The starting design is a helical minibinder of 93 residues that rests two of its helices against a nucleotidyltransferase domain-containing protein from Oscillospiraceae.

The target sequence: MKELDFIRDQIVRIADPTRIYLFGSYARGTQRPESDFDICIVARTENKRRLLTELYFLVEAEHPIDFLLYTPEEWEACLADELSFASQLSREGVLLYG

The starting binder: QKILKKLLKIIYKLAEEKNYEEAYKVVKILYAQLSKEIKSAVSASERKKALKYRNFARRLLKMAEINEGSDDDDDEDFKIIVELVSRFWNALQ

Predicted complex (target, then binder):
């Protein structure tokens, strides 16, 4: 999807992530025309709140986006629990980068 | 367009006064107005334009959610809100 490629490239420039996943309705194929993109980003940051603010400020898209942000350390800790949302996302999400 | 610009001026003034709680309430009003315009749009071009502006308002609301009650290290809420309002204003040109 051309829009997802454009979104991915912007996130890479802003956040230098280790991974980007698409999840939610677009990943399942259950989206409606007005549905948000749900995007999970794994990126190193010393201030998650500020990075999320920058992402919402800088990333341009035709569809609305909901960002979910993990640091690499948080991501790995969550993956150790097979029942965590991160573990479900790693299995069922669509890898966009990384 | 005139009502959108008026709402942006009010948001900017409230942010300048550091009244972020009220500024975000006006952003919610802006979002509701744009949702109404999307429903009443008579052409695909009008609908796409209104969707673009509503997405700008949604981004402000997401930034508000992220920063609700927060005391960020640098306290940059004002700078971010003002810059986004300025970009949104320029998009209405």
């Amino acid at each position: 999807m051309k829009e997802l490629d454009f979104i991915r490239d912007q996130i890479v420039r802003i956040a230098d992530p280790t991974r980007i996943y698409l999840f939610g309705s677009y990943a399942r194929g259950t989206q409606r025309p007005e549905s948000d993109f749900d995007i999970c980003i794994v990126a190193r940051t010393e201030n998650k709140r500020r990075l999320l603010t920058e992402l919402y400020f800088l990333v341009e898209a035709e569809h609305p986006i909901d960002f979910l942000l993990y640091t690499p350390e948080e991501w790995e800790a969550c993956l150790a629990d097979e029942l965590s949302f991160a573990s479900q996302l790693s299995r069922e999400g669509v890898l966009l980068y990384g | 367009q005139k009502i959108l610009k008026k709402l942006l001026k009010i948001i900017y003034k409230l942010a300048e006064e550091k009244n972020y709680e009220e500024a975000y309430k006006v952003v919610k009003i802006l979002y509701a107005q744009l949702s109404k315009e999307i429903k009443s749009a008579v052409s695909a071009s009008e609908r796409k334009k209104a969707l673009k502006y509503r997405n700008f308002a949604r981004r402000l609301l997401k930034m508000a959610e992220i920063n609700e009650g927060s005391d960020d290290d640098d306290d940059e809420d004002f700078k971010i809100i003002v810059e986004l309002v300025s970009r949104f204003w320029n998009a209405l040109q």

Helix 3 of the binder supplies most of the interface. Its M63 and I66 lie along the target helix bearing R49, L52, T53, Y56 and F57, while its R58, R59 and K62 pair with acidic target residues. From helix 4, the binder's E83, L84 and R87 gather around target F57. All structures and binding outcomes here are computational estimates, and none has been measured. Each mutant is made from, and compared with, the best design so far, called the reference.

Swapping in F56V, R58P, L84W and R87N is predicted to leave a far weaker binder. In the reference, R58 forms salt bridges with target D36 and D66, R87 forms one with target E60, and L84 leans on target F57. The mutant has no reliable pose. Lost charges and a proline within helix 3 are plausible causes, though no replacement can be singled out.

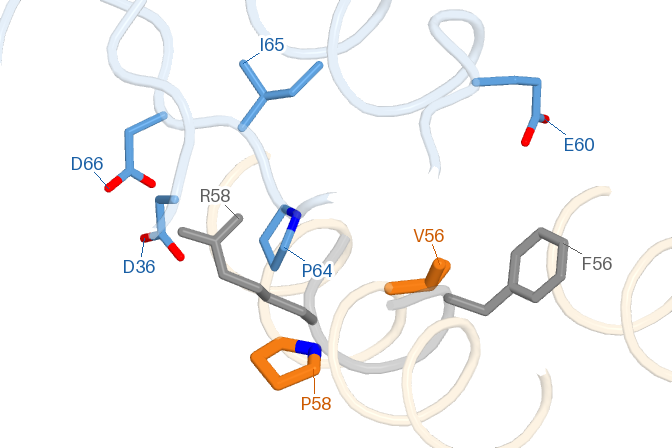
Binder R58P and F56V are overlaid on the reference pose, with old side chains gray, new ones orange, and target D36, E60, P64, I65 and D66 blue. In every panel, a dashed line is a polar contact in that particular model; the text follows the consensus of the predictions, so the two can differ.

Predicted binding with N55D, K62N, I66F and I80V worsens sharply. Binder N55 originally hydrogen-bonds to the backbone of target A61, K62 lies against target Y56 while pairing with D66, and I66 fits among target R49, L52 and Y56. The mutant cannot be placed with confidence. Its added negative charge may suit this acidic region poorly, but the nonpolar replacements could also contribute.

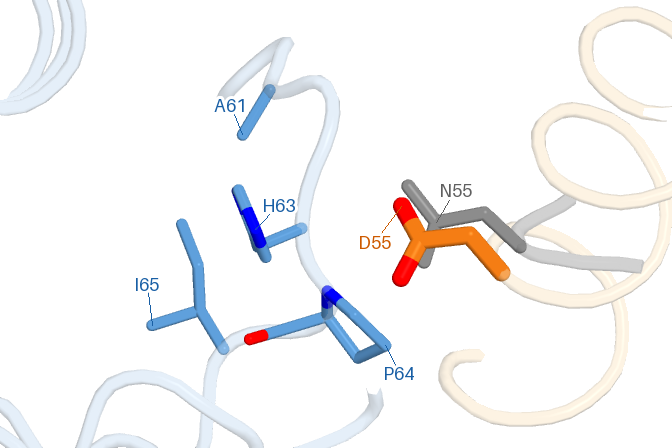
Binder N55D is overlaid on the reference pose near target A61, H63, P64 and I65.

The D74Q mutant is set against the reference, and its computed binding is inferior. D74 sits in a binder loop with no persistent target partner, and the mutant's pose is uncertain, so the contacts do not explain the loss.

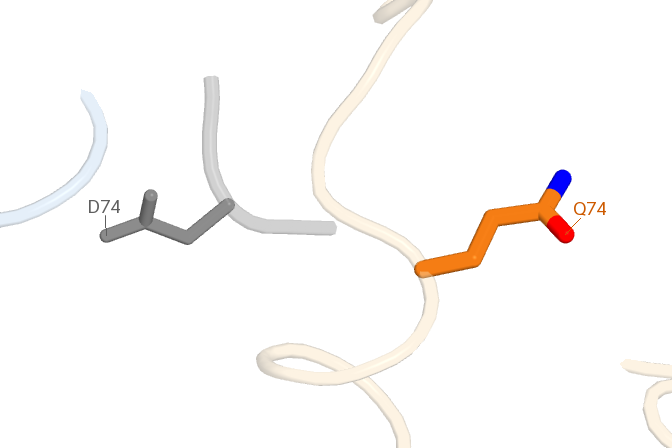
Binder D74Q is overlaid on the reference pose, with no target residue near enough to draw.

For N67Q, modelled binding deteriorates. The asparagine, on helix 3, hydrogen-bonds to target T53. Glutamine carries the same amide one carbon farther out and may overshoot that partner, although there is no dependable pose to confirm this.

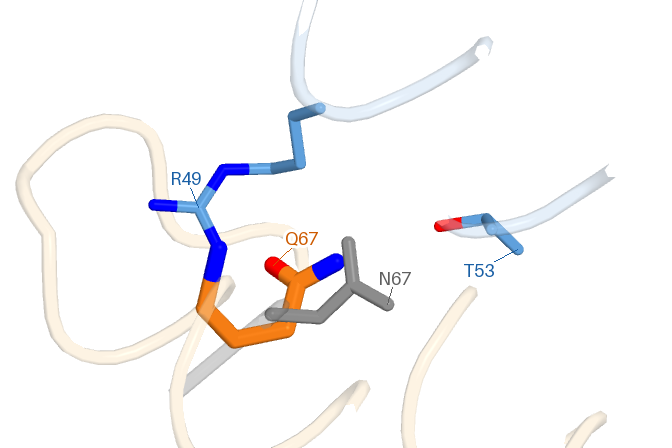
Binder N67Q is shown with target R49 and T53.

Swapping in R59E is expected to weaken binding greatly. From helix 3, the arginine donates hydrogen bonds to the backbone of target Y56 and F57 and pairs with target E60. Glutamate cannot donate those bonds and would face a like charge, which probably explains why the mutant finds no convincing position.

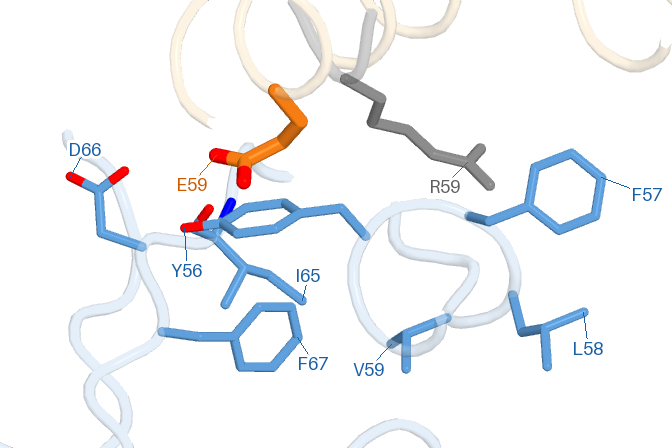
Binder R59E is overlaid on the reference pose near target Y56, F57, L58 and V59.

Computed binding with F56P, K62I, M63L and I66M worsens greatly, and no trustworthy pose emerges. Binder F56 only grazes target E60, but proline there could distort helix 3. The other three positions all rest on target Y56, and isoleucine cannot reproduce the salt bridge from K62 to target D66. These effects cannot be separated.

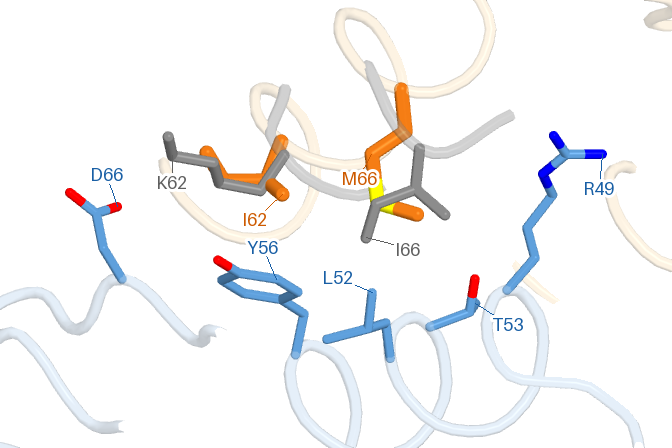
Binder I66M and K62I are overlaid on the reference pose near target R49, L52, T53, Y56 and D66.

Set against the reference, the N67E mutant is predicted to bind less well. Its placement is uncertain, and so is the fate of the hydrogen bond to target T53. Glutamine and glutamate differ in charge but are both longer than asparagine, which suggests that reach matters here.

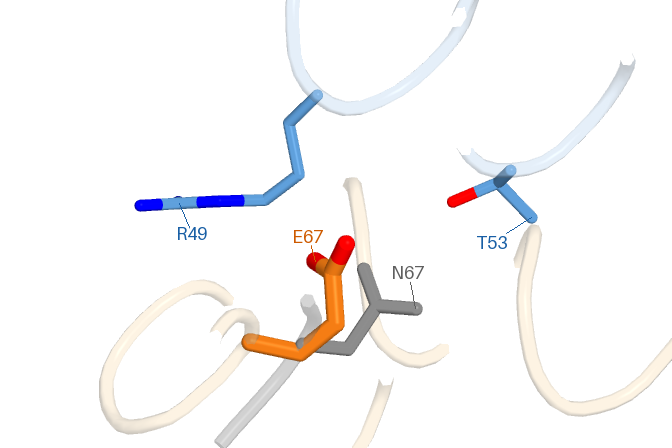
Binder N67E is overlaid on the reference pose beside target R49 and T53.

With E83D, predicted binding deteriorates steeply. Despite its charge, E83 on helix 4 serves as a packing surface for target F57. Aspartate preserves the charge with one methylene fewer and may fall short of the ring, though the mutant's geometry is unresolved.

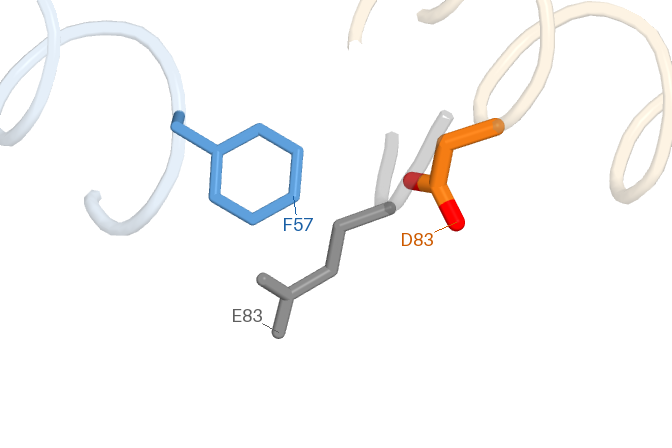
Binder E83D is shown with target F57.

Swapping in M63F leaves a much weaker binder in the prediction. The flexible methionine on helix 3 nestles among target T53, Y56 and F57, whereas the mutant has no well-defined pose. A rigid ring, although also hydrophobic, may be the wrong shape for this space.

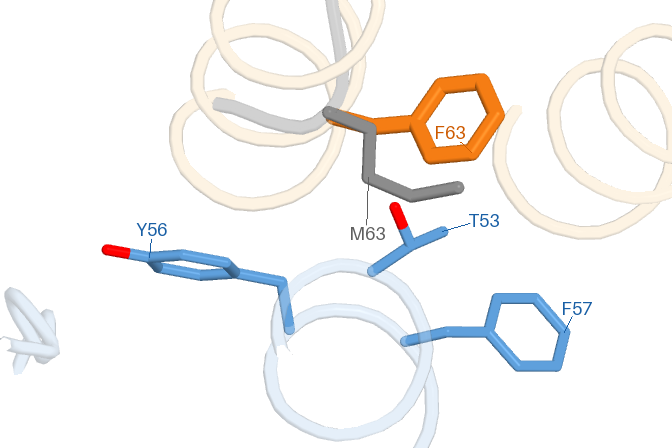
Binder M63F is shown among target T53, Y56 and F57.

Modelled binding with R58A worsens greatly. Besides pairing with target D36 and D66, the arginine lies against target P64 and hydrogen-bonds to the backbone of I65. The mutant cannot be positioned reliably, presumably because a methyl group offers neither the reach nor the hydrogen bonding this site uses.

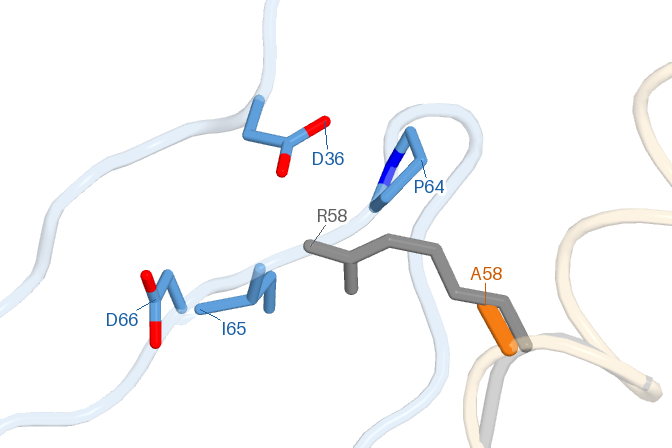
Binder R58A is shown with target D36, P64, I65 and D66.

The L84F mutant is compared with the reference, still the starting design, and its predicted binding is far superior. Both side chains meet target F57 from helix 4, but phenylalanine probably gives that ring a broader, aromatic partner. Binder R59 also gains a hydrogen bond to the backbone of target V59. L84F is carried forward in the new reference.

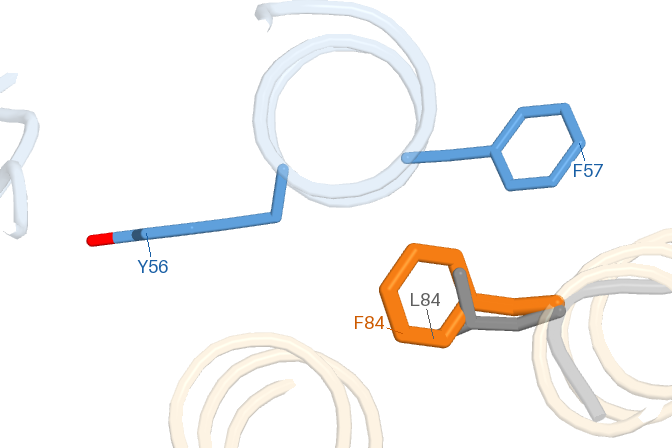
Binder L84F is shown beside target Y56 and F57.

For I80L, computed binding improves. In the current reference, I80 on helix 4 contacts target T53 and F57, and leucine keeps both while reaching target E54. Moving the branch away from the backbone may improve the fit and favor the helix. Although binder N67 loses a hydrogen bond to target R49, I80L joins L84F in the reference.

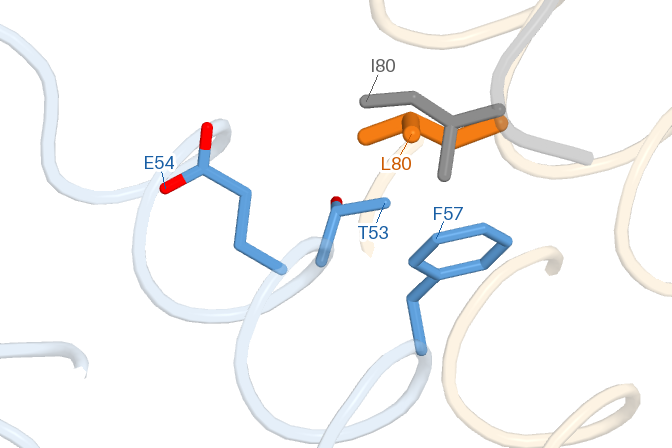
Binder I80L is shown with target T53, E54 and F57.

Swapping in R54M, R59H, M63F and F84M is predicted to give a far weaker binder. Binder R54 is peripheral, but R59 holds target E60 and the nearby backbone, while M63 and F84 both touch target F57. The mutant has no credible pose. M63F is already costly alone in the starting design, though its share of this loss is unknown.

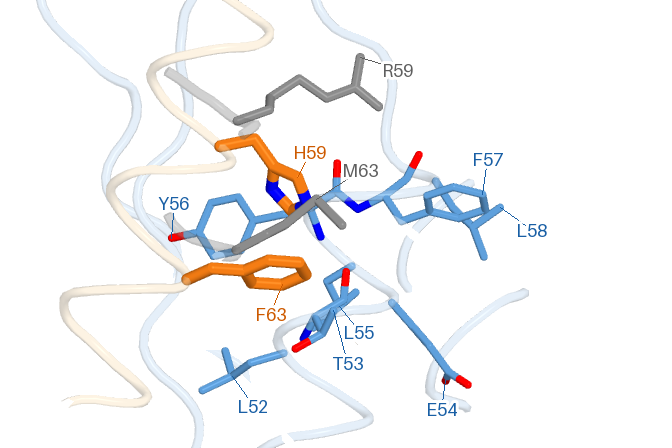
Binder R59H and M63F are overlaid on the reference pose along target L52 through L58.

Predicted binding with M63Q worsens severely, leaving the pose in doubt. Glutamine approaches methionine in length, but would bring a polar amide against target T53, Y56 and F57. Taken with M63F, this suggests that the site needs both flexibility and nonpolar character.

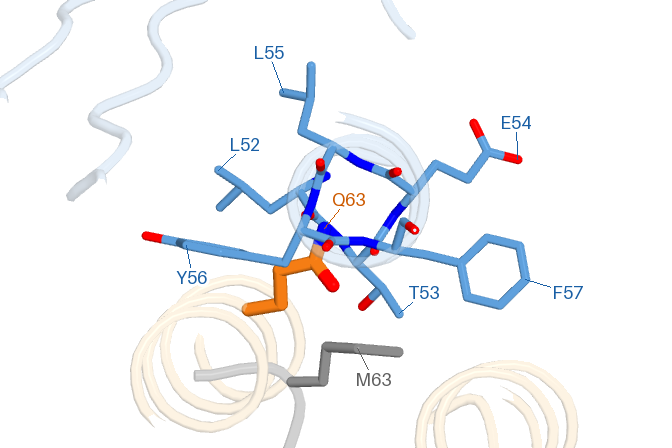
Binder M63Q is overlaid on the reference pose near target T53, Y56 and F57.

The mutant combining R58H, I66L, K79Q and F84M is set against the reference, and its modelled binding is inferior. H58 keeps target P64 and I65 but exchanges the salt bridges for a hydrogen bond to target D66. L66 no longer reaches target R49, M84 still meets target F57, and position 79 has no steady partner. Elsewhere, binder R59 and R87 each lose a bond to the target backbone, and N67 parts from target R49. A new salt bridge from binder E76 to target R50 apparently does not compensate.

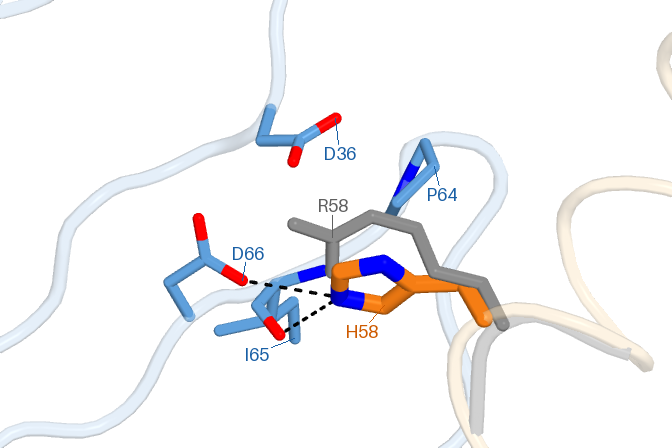
Binder R58H is shown with target D36, P64, I65 and D66.

With L80Y, computed binding holds steady. Tyrosine retains leucine's contacts with target T53, E54 and F57, extends to target R50 and hydrogen-bonds to E54. The cost of taking polar groups out of water may offset these additions. The reference keeps leucine.

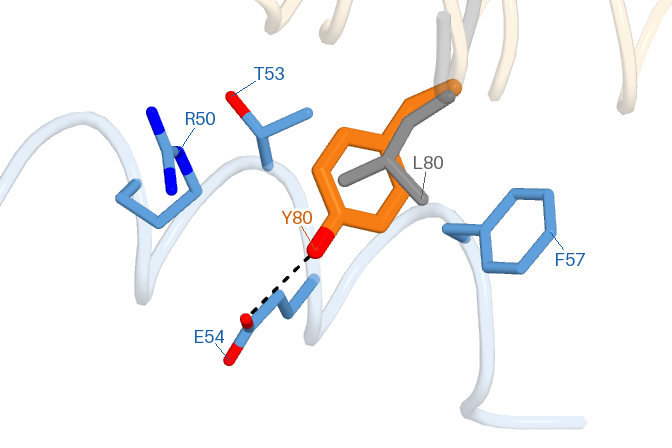
Binder L80Y is shown with target R50, T53, E54 and F57.

Swapping in N55V, F56Y, R58H and F78R is predicted to yield a stronger binder. V55 trades a hydrogen bond to the backbone of target A61 for packing against H63 and P64 in the same target loop. H58 again gives up the salt bridges while touching target P64 and hydrogen-bonding to I65 and D66. The binder's Y56 only brushes target E60, and position 78 has no lasting contact before or after. Valine's nonpolar fit may help, but no replacement is isolated, and all four enter the reference.

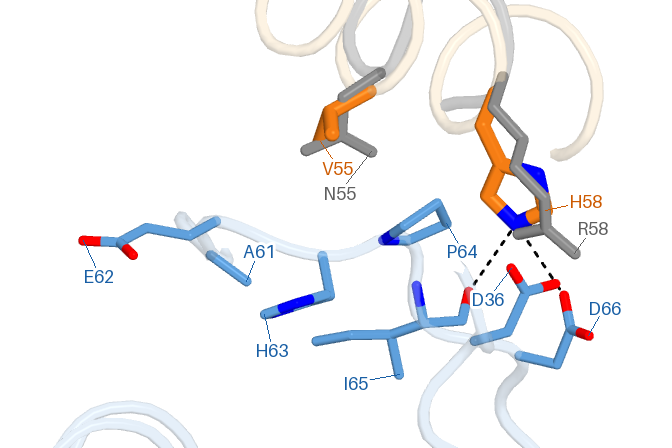
Binder R58H and N55V are shown with target D36 and A61 through D66.

Predicted binding with V42Q holds. Neither valine nor glutamine at this binder loop position keeps contact with the target, consistent with a neutral change. The reference retains valine.

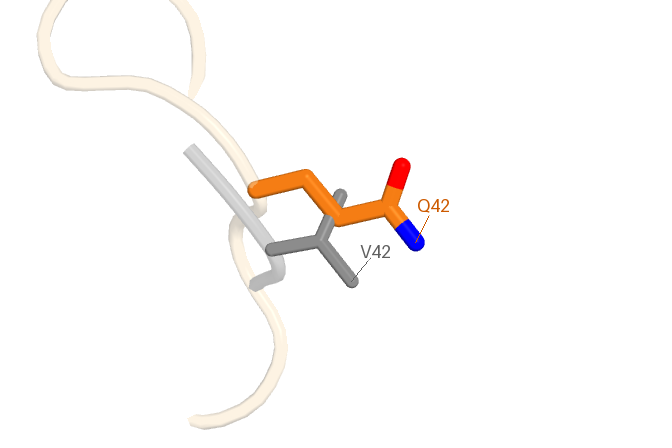
Binder V42Q is shown, with no target residue near enough to draw.

The best design overall carries N55V, F56Y, R58H, F78R, I80L and L84F. Its interface is modelled with confidence, and it is predicted to bind far better than the starting design.

Its sequence: QKILKKLLKIIYKLAEEKNYEEAYKVVKILYAQLSKEIKSAVSASERKKALKYRVYAHRLLKMAEINEGSDDDDDEDRKLIVEFVSRFWNALQ

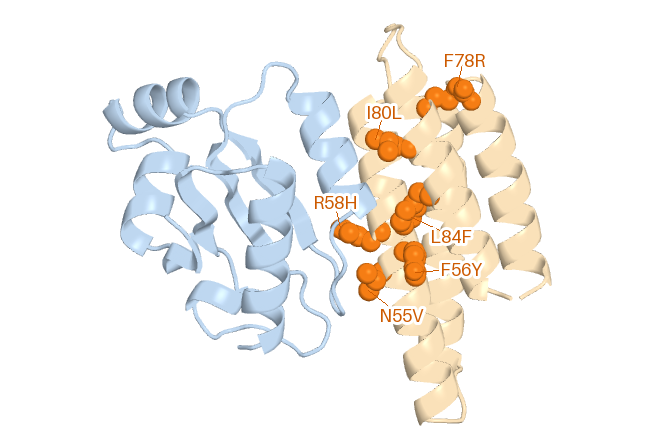
The whole final complex shows the target in pale blue and the binder in pale orange, with side chains that differ from the start as orange spheres.

The predictions favor a binder that encloses target Y56 and F57 with well-fitted side chains. The clearest preferences are for flexible, nonpolar methionine at binder position 63, phenylalanine at 84 and leucine at 80, where tyrosine does about as well. Binder I66 extends this surface toward target R49 and L52. Length appears to matter at its edges, with glutamate favored over aspartate at 83 and asparagine over glutamine or glutamate at 67.

Around that core, the favored design keeps R59 and R87 to engage target E60 and the adjoining backbone, and K62 to pair with target D66. Binder position 58 appears to need a sizeable hydrogen-bond donor, either arginine or, in suitable company, histidine, while V55 covers target H63 and P64. At the other end, binder D74 and D77 pair with target R50 in the final model. The predictions argue against reversing the charge at 59, trimming 58 to alanine, neutralizing 74, or putting a ring or an amide at 63. Proline in helix 3 is also suspect, although it appears only alongside other replacements.